# A minibinder for a ribosome protein acetyltransferase

Let's start with the surface our binder covers: an exposed beta strand, the largely hydrophobic faces of the helices beside it, and a polar turn at one end. It belongs to a ribosome protein acetyltransferase from Alteromonadales. Nothing here is measured at the bench; every structure and outcome is a computer prediction.

Here is the target: MLLQFESENKAWFESMLPPREDYFYRDLGIKMHIYDAIINMQLGTHYSGVLIVNEQIVARANLKDITGQTNTAAVGYRVAKNSIGKGYASFCLNELISIAAQHYAVNKLEALVLDNNPASKAVLLKCGFKAQSHKDNYMTINGHTLGVTHFLRAPI

And here is our 67-residue starting binder: MPGFTPREMREANLAALIEYVAREDAADDDDDDDDDERRRRTLLFGIPTDEEFEELLAEARRRYAAR

Modelled complex:
């Protein structure tokens, strides 16, 4: 399920997100990724989840860098190209907000959105995030230098 | 921070899939396929393998049918 999801959408995700290393798309690489996700869920530092519709993965949703020292986490999500425009990103983000508050006692959520991903900015704004800052020249992807916008939702 | 044990992840996913099966069964009404598809969605805890997903879904269907 996961290898197919990531491989079929590789070009689509790379158009909006930092690319993954080539080893990720090999059988061993994807297995190691899944093991790392499960270990980090057991440690309480990450949440990793998959959105299922019609017995297929259509999106991933994650909390990263969960810490009780500041009660914060970062959100991430990605939606399959053939599944965009169906409210799945907003659904995932709302579920992550609920999980962060109810399970992890998080009260602040952060997100980073590259300049080439205005759809993600729209989703974050719809879900109560506010743009806090923008930085030029954050990352270079495929020869294009991109800025980043920091988003925050607090209190959640 | 509290983590999830493998047992807790399995039980959460089983509960989520029982609700998914219930919504799938209720969605046989053909009045609004796009809204039905959006309602027939579930976010799982962790990333199950294909075998784990098939096993969990089969168990969820058995438990739902027992109701």
């Amino acid at each position: 399920m996961l290898l197919q999801f990531e491989s079929e959408n590789k070009a689509w995700f790379e158009s909006m997100l930092p690319p993954r290393e080539d080893y990720f798309y090999r059988d061993l690489g994807i297995k190691m990724h899944i093991y790392d996700a499960i270990i980090n869920m057991q440690l309480g530092t990450h949440y990793s989840g998959v959105l299922i519709v019609n017995e297929q993965i259509v999106a991933r949703a994650n909390l990263k860098d969960i810490t009780g020292q500041t009660n914060t986490a970062a959100v991430g999500y990605r939606v399959a190209k053939n599944s965009i425009g169906k409210g799945y990103a907003s659904f995932c983000l709302n579920e992550l907000i609920s999980i962060a508050a109810q399970h992890y006692a998080v009260n602040k959520l952060e997100a980073l959105v590259l300049d080439n991903n205005p759809a993600s900015k729209a989703v974050l704004l719809k879900c109560g995030f506010k743009a806090q800052s923008h930085k030029d020249n954050y990352m270079t992807i495929n020869g294009h230098t991109l800025g980043v916008t920091h988003f925050l939702r607090a209190p959640i | 921070m509290p983590g999830f044990t493998p047992r807790e992840m399995r039980e959460a996913n089983l509960a989520a899939l029982i609700e998914y099966v219930a919504r799938e069964d209720a969605a046989d009404d053909d009045d609004d396929d796009d809204d039905d598809e959006r309602r027939r969605r579930t976010l799982l805890f962790g990333i199950p393998t294909d075998e784990e997903f098939e096993e969990l879904l089969a168990e969820a269907r058995r438990r739902y049918a027992a109701r």

Mutations are always in the binder, and each mutant is compared with the parent sequence, meaning the best design so far. At the outset, a short binder strand pairs with the target's V50 and I52, while the binder's N-terminal loop reaches the target's M41 and H103.

## L43F

We begin on the binder's strand, where L43 rests against the target's Y47, G49, V50, L51 and E95. Phenylalanine is predicted to be tolerated, with no real gain, so the parent stays. The ring reaches further, to the target's A61 and C92, but binder Y20 loses its hydrogen bonds to the target's N54 and E55. Perhaps these changes cancel.

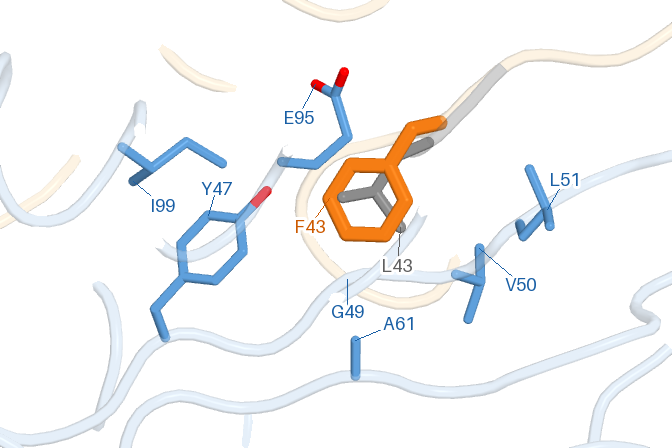
L43F near the target's G49, V50, L51 and A61, with the old side chain gray, the new one orange and target residues blue. Throughout, dashed lines are the polar contacts of just the one model drawn; the discussion ignores those that don't recur across predictions.

## F45M

Two positions along, F45 lies against the target's M41 and Y47. With methionine here, we have a far better predicted binder, and a new parent. M45 touches the same residues, and binder F4 now reaches Y47 too. A flexible side chain may fit better than a rigid ring, though the contacts hardly explain so large a gain.

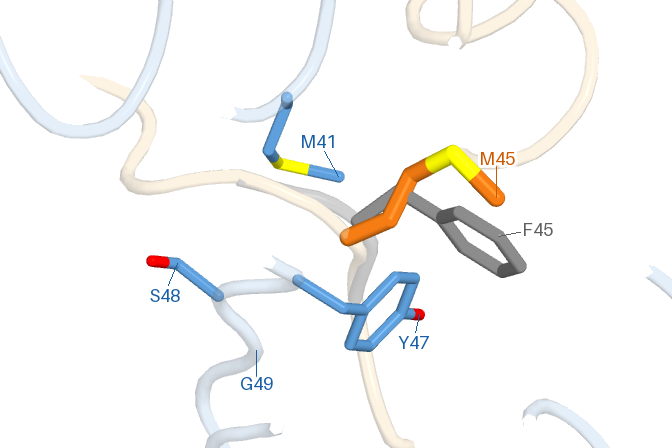
F45M beside the target's M41 and Y47.

## T42P/M45F

T42 pairs its backbone with the target's I52, and M45 contacts the target's M41 and Y47. This mutant underperforms badly in silico, with no reliable placement on the target. Restoring F45 undoes our gain, and proline, lacking an amide hydrogen, probably disrupts the strand pairing as well.

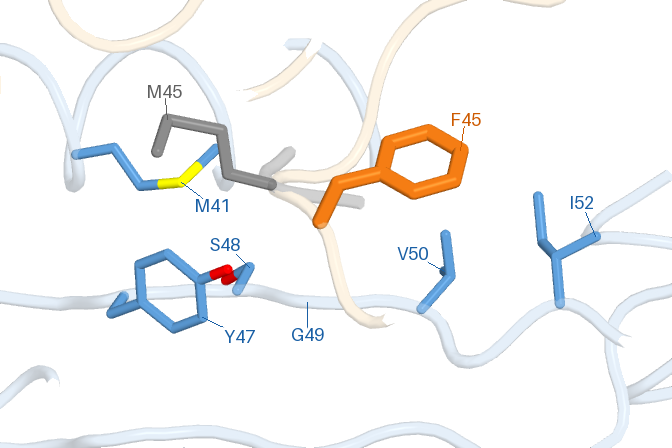
M45F near the target's M41, Y47 and V50.

## P6L/M45F

Now the same reversion comes with a mutation at P6, which touches the target's Q42 from the first helix. The predicted effect is negative. Both new residues keep their predecessors' partners, but binder F4 loses the target's Y47. Losing methionine is the likely cause, given what F45M does alone.

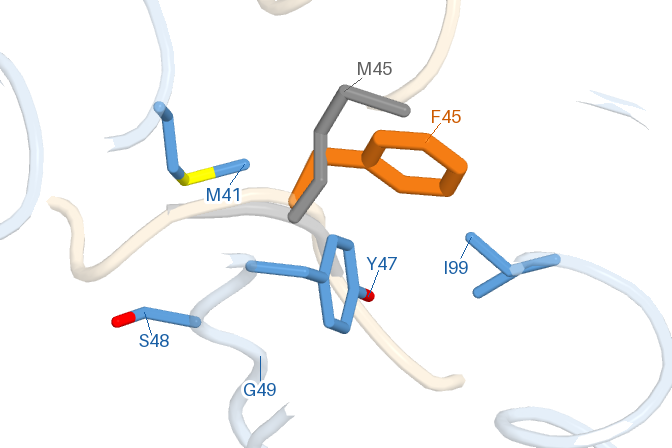
M45F beside the target's M41, Y47 and I99.

## F4S/L43V

F4 makes a backbone hydrogen bond to the target's M41 and leans on its Y47, H103 and Y104, while L43 covers the target's G49 to L51 and E95. Shrinking both is predicted to be severely damaging. S4 only grazes the target, and V43 is left with the target's F91. Lost hydrophobic burial is plausible at either position.

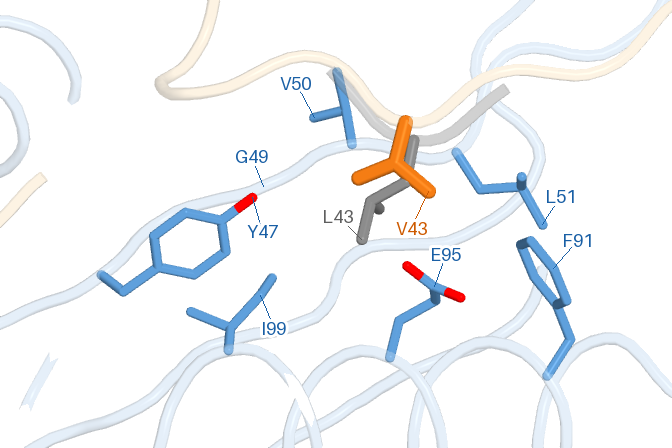
L43V among the target's V50, L51, F91 and E95.

## R40K/F53S/L57F

R40 hydrogen-bonds to the target's N54. In the binder's last helix, F53 contacts the target's M1, I52 and E55, and L57 also meets E55. The mutant is a much poorer predicted binder, and no dependable complex emerges. Losing the ring at 53 may weaken this flank, but we cannot separate the three mutations.

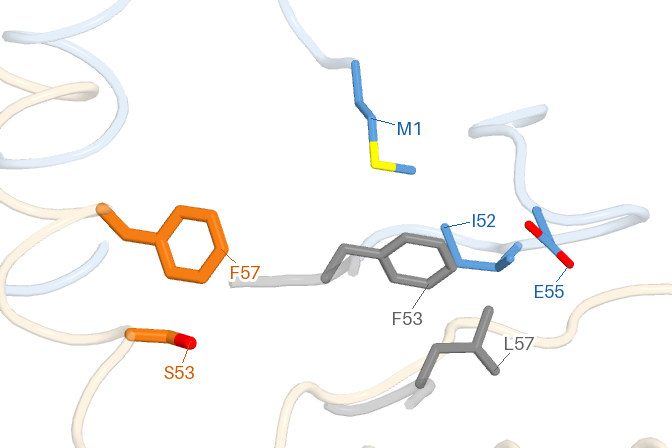
L57F and F53S near the target's M1, I52 and E55, with the mutant laid onto the parent's pose.

## F4L/L44G/F53M

Here we alter F4, beside the target's Y47, H103 and Y104; L44, which pairs with the target's V50 and touches I52; and F53, also against I52. The predicted effect is strongly negative, and the binder's position becomes uncertain. Glycine may loosen the strand just as two aromatic rings disappear, so the blame could be shared.

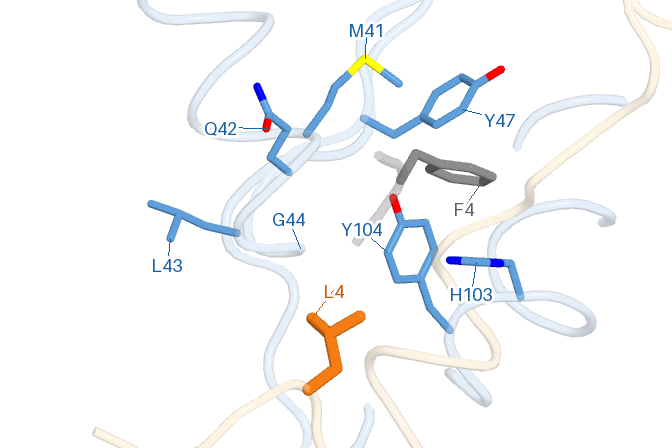
F4L near the target's M41, Y47, H103 and Y104, with the mutant superposed on the parent's pose.

## R41I/T42V

R41 lies along the target's Y88 and F91, and T42 pairs with its I52. The mutant performs about as well as the parent in silico, and we keep the parent. I41 retains both aromatic neighbours and adds the target's V53, while V42 keeps the backbone bond and also rests on I52. Beta-branched residues suit strands, which may explain the tolerance.

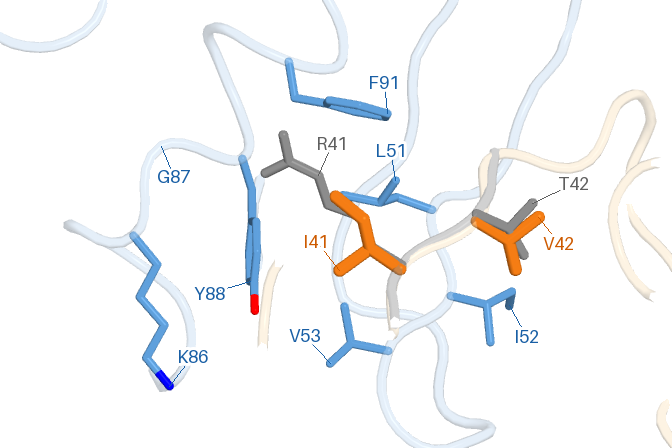
R41I and T42V near the target's I52, V53, Y88 and F91.

## L44P

Back to L44, with its backbone bonded to the target's V50 and its side chain on I52. Proline is predicted to be highly damaging, leaving no convincing binding mode. It cannot donate a backbone hydrogen bond, so it probably breaks the pairing between the strands.

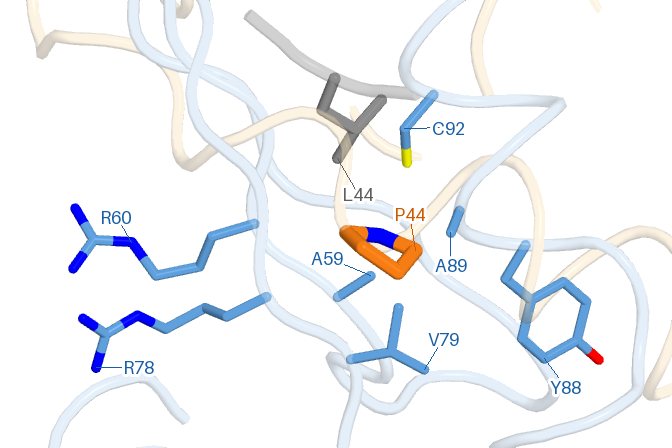
L44P, with the mutant laid onto the parent's pose and the target's A59, R60, Y88 and C92 drawn.

## I47K

Just beyond the strand, I47 sits among the target's L2, I34 and V50. Lysine gives a far poorer predicted binder, which finds no settled position. Pushing a charge into this hydrophobic patch is likely to be costly.

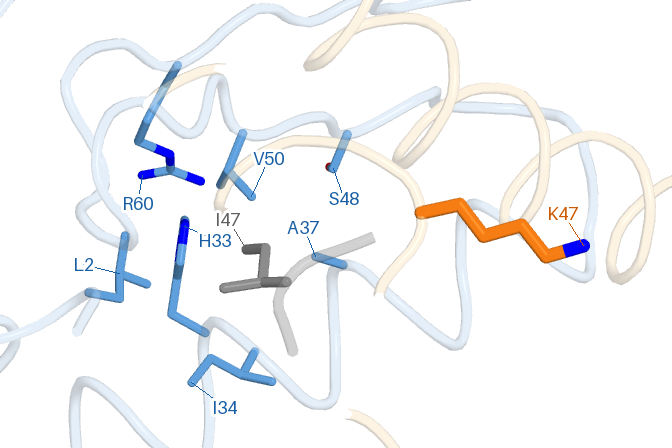
I47K near the target's L2, I34, V50 and R60, with the mutant placed on the parent's pose.

## R40I/L43F/G46L

In the parent, R40 hydrogen-bonds to the target's N54, L43 covers its G49 to L51 and E95, and G46 pairs with its S48 backbone. This mutant outperforms the parent in silico, so all three mutations carry forward.

I40 only brushes the target's I52 and V53. F43 extends into a pocket lined by the target's A61, C92, L96 and I99. L46 keeps the S48 bond and takes over the target's L2 and I34 from binder I47. Extra hydrophobic burial probably helps, but L43F alone was neutral earlier, and we cannot credit any single mutation.

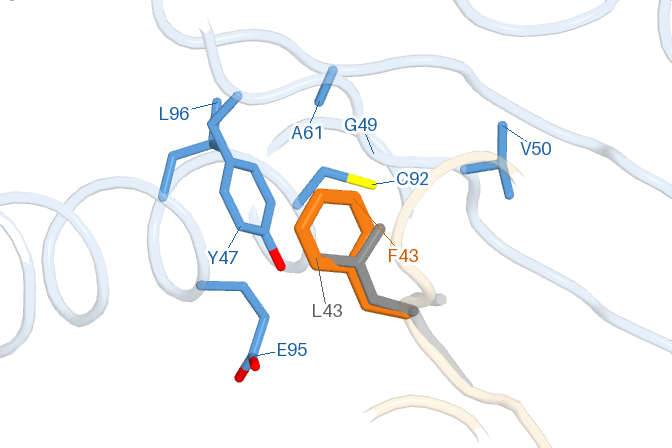
L43F among the target's Y47, V50, A61, C92 and L96.

## R41F

R41 now contacts the target's L51 and F91. With phenylalanine in its place, the predicted effect is sharply negative. F41 is modelled in the very pocket F43 occupies in the parent, and F43 loses the target's L96. Since isoleucine was tolerated here in a double mutant, the trouble may be two rings competing for one site rather than the loss of arginine.

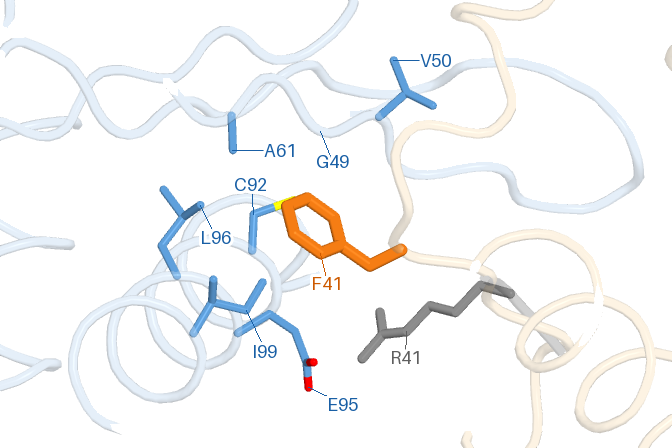
R41F near the target's A61, C92, L96 and I99, with the parent binder laid onto the mutant's pose.

## F43P

F43 itself spans the pocket from the target's G49 and V50 to L96 and I99. The proline mutant is a poorer predicted binder. P43 scarcely reaches the target, and binder L44 shifts toward the target's A61 and E95, giving up its backbone bond to V50. The strand seems to rearrange, with L44 only partly filling the vacancy.

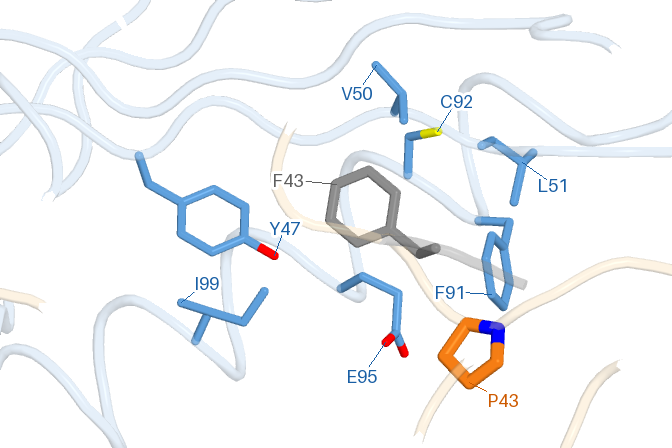
F43P near the target's V50, L51, F91 and C92.

## P6L/M9F/M45R

P6 touches the target's Q42, M9 its I38, M41 and Q42, and M45 its M41 and Y47. Together these mutations are predicted to be very damaging. L6 adds I38, but F9 keeps only M41, R45 keeps only Y47, and binder P2 lets go of the target's H103. A charge in this hydrophobic cluster is one suspect, and the bulkier ring at 9 is another.

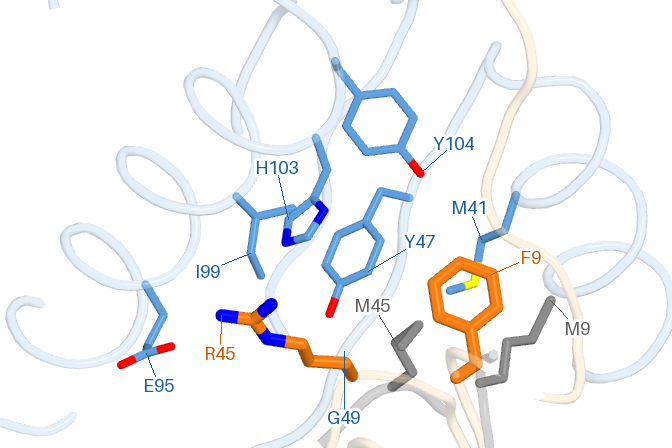
M45R and M9F near the target's M41, Y47, H103 and Y104.

## D50E

D50, in the last helix, touches the target's M1 and hydrogen-bonds to its backbone. The predicted effect of glutamate is neutral, and the parent stays. E50 keeps the contact but loses the hydrogen bond, suggesting that this peripheral bond matters little.

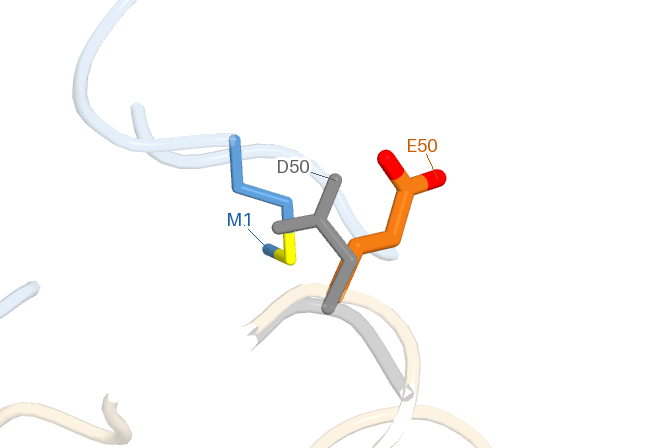
D50E beside the target's M1.

## I47S/P48F

In the current parent, I47 only skims the target's I34, and P48 rests on its I38. The pair of mutations is predicted to be advantageous, and this becomes our parent. S47 takes over I38, F48 lightly brushes I34 and V50, and binder L46 gains the target's V50. The new ring buries little, so the benefit may come from the loop resettling around L46. With that leucine covering the patch, position 47 apparently accepts a small, uncharged residue.

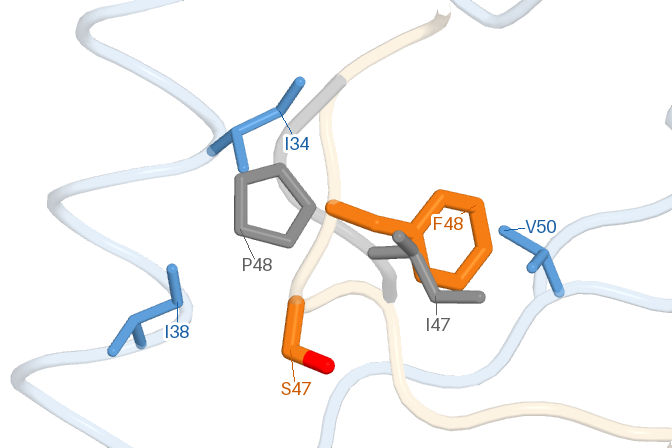
P48F and I47S near the target's I34, I38 and V50.

## T5S

T5, in the N-terminal loop, has no lasting contact with the target. Serine is predicted to be tolerated, without improving on the parent. It makes no steady contact either, so the missing methyl group probably goes unnoticed.

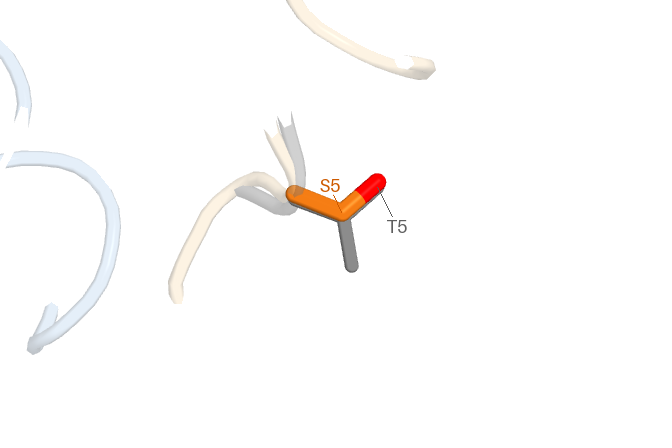
T5S, with no target residue close enough to draw.

## P6L/D29P/T42V

P6 touches the target's Q42, D29 has no steady partner on the target, and T42 pairs with and rests on its I52. The mutant matches the parent in silico, and we do not carry it forward. V42 preserves the pairing, L6 grazes the target's I38 and Q42, and P29 stays clear. Binder Y20 loses its hydrogen bonds to the target's N54 and E55, which hints that they are dispensable.

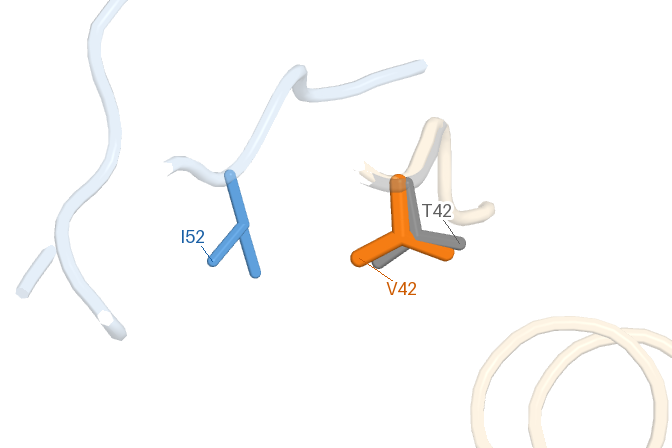
T42V against the target's I52.

## What this target wants

The best design overall carries R40I, L43F, F45M, G46L, I47S and P48F. It is a far better predicted binder than the start, with a confidently modelled interface.

Here is its sequence: MPGFTPREMREANLAALIEYVAREDAADDDDDDDDDERRIRTFLMLSFTDEEFEELLAEARRRYAAR

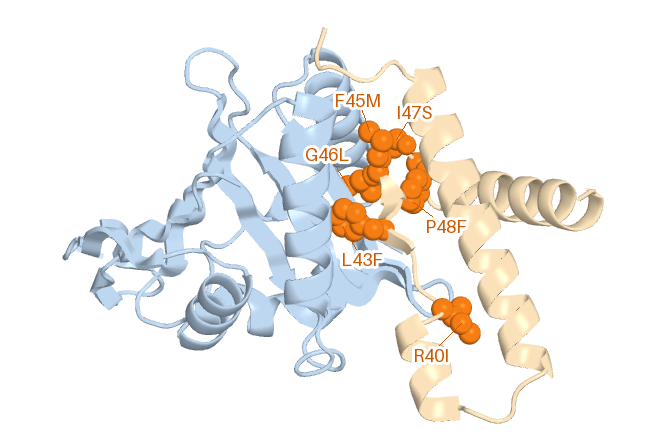
The final complex, with the target pale blue, the binder pale orange and side chains that differ from the start as orange spheres.

Above all, the predictions favor an intact binder strand, with positions 42, 44 and 46 pairing with the target's I52, V50 and S48. Threonine or valine serves at 42, and leucine at 44. Position 43 wants a large hydrophobic side chain, with phenylalanine reaching deepest toward the target's C92, L96 and I99. At 45, methionine against the target's M41 and Y47 is the clearest single gain.

Leucine at 46 covers the target's L2, I34 and V50, though its support, like that for I40, S47 and F48, comes only from combined mutations. The predictions also favor keeping binder F4, M9 and F53 on the flanks, again without isolating them. Positions 5, 6, 29 and 50 look more forgiving.

What they disfavor is proline in the strand, a second aromatic ring at 41, and lysine at 47. Glycine at 44 and arginine at 45 appear only in much poorer predicted binders, so they too are best avoided.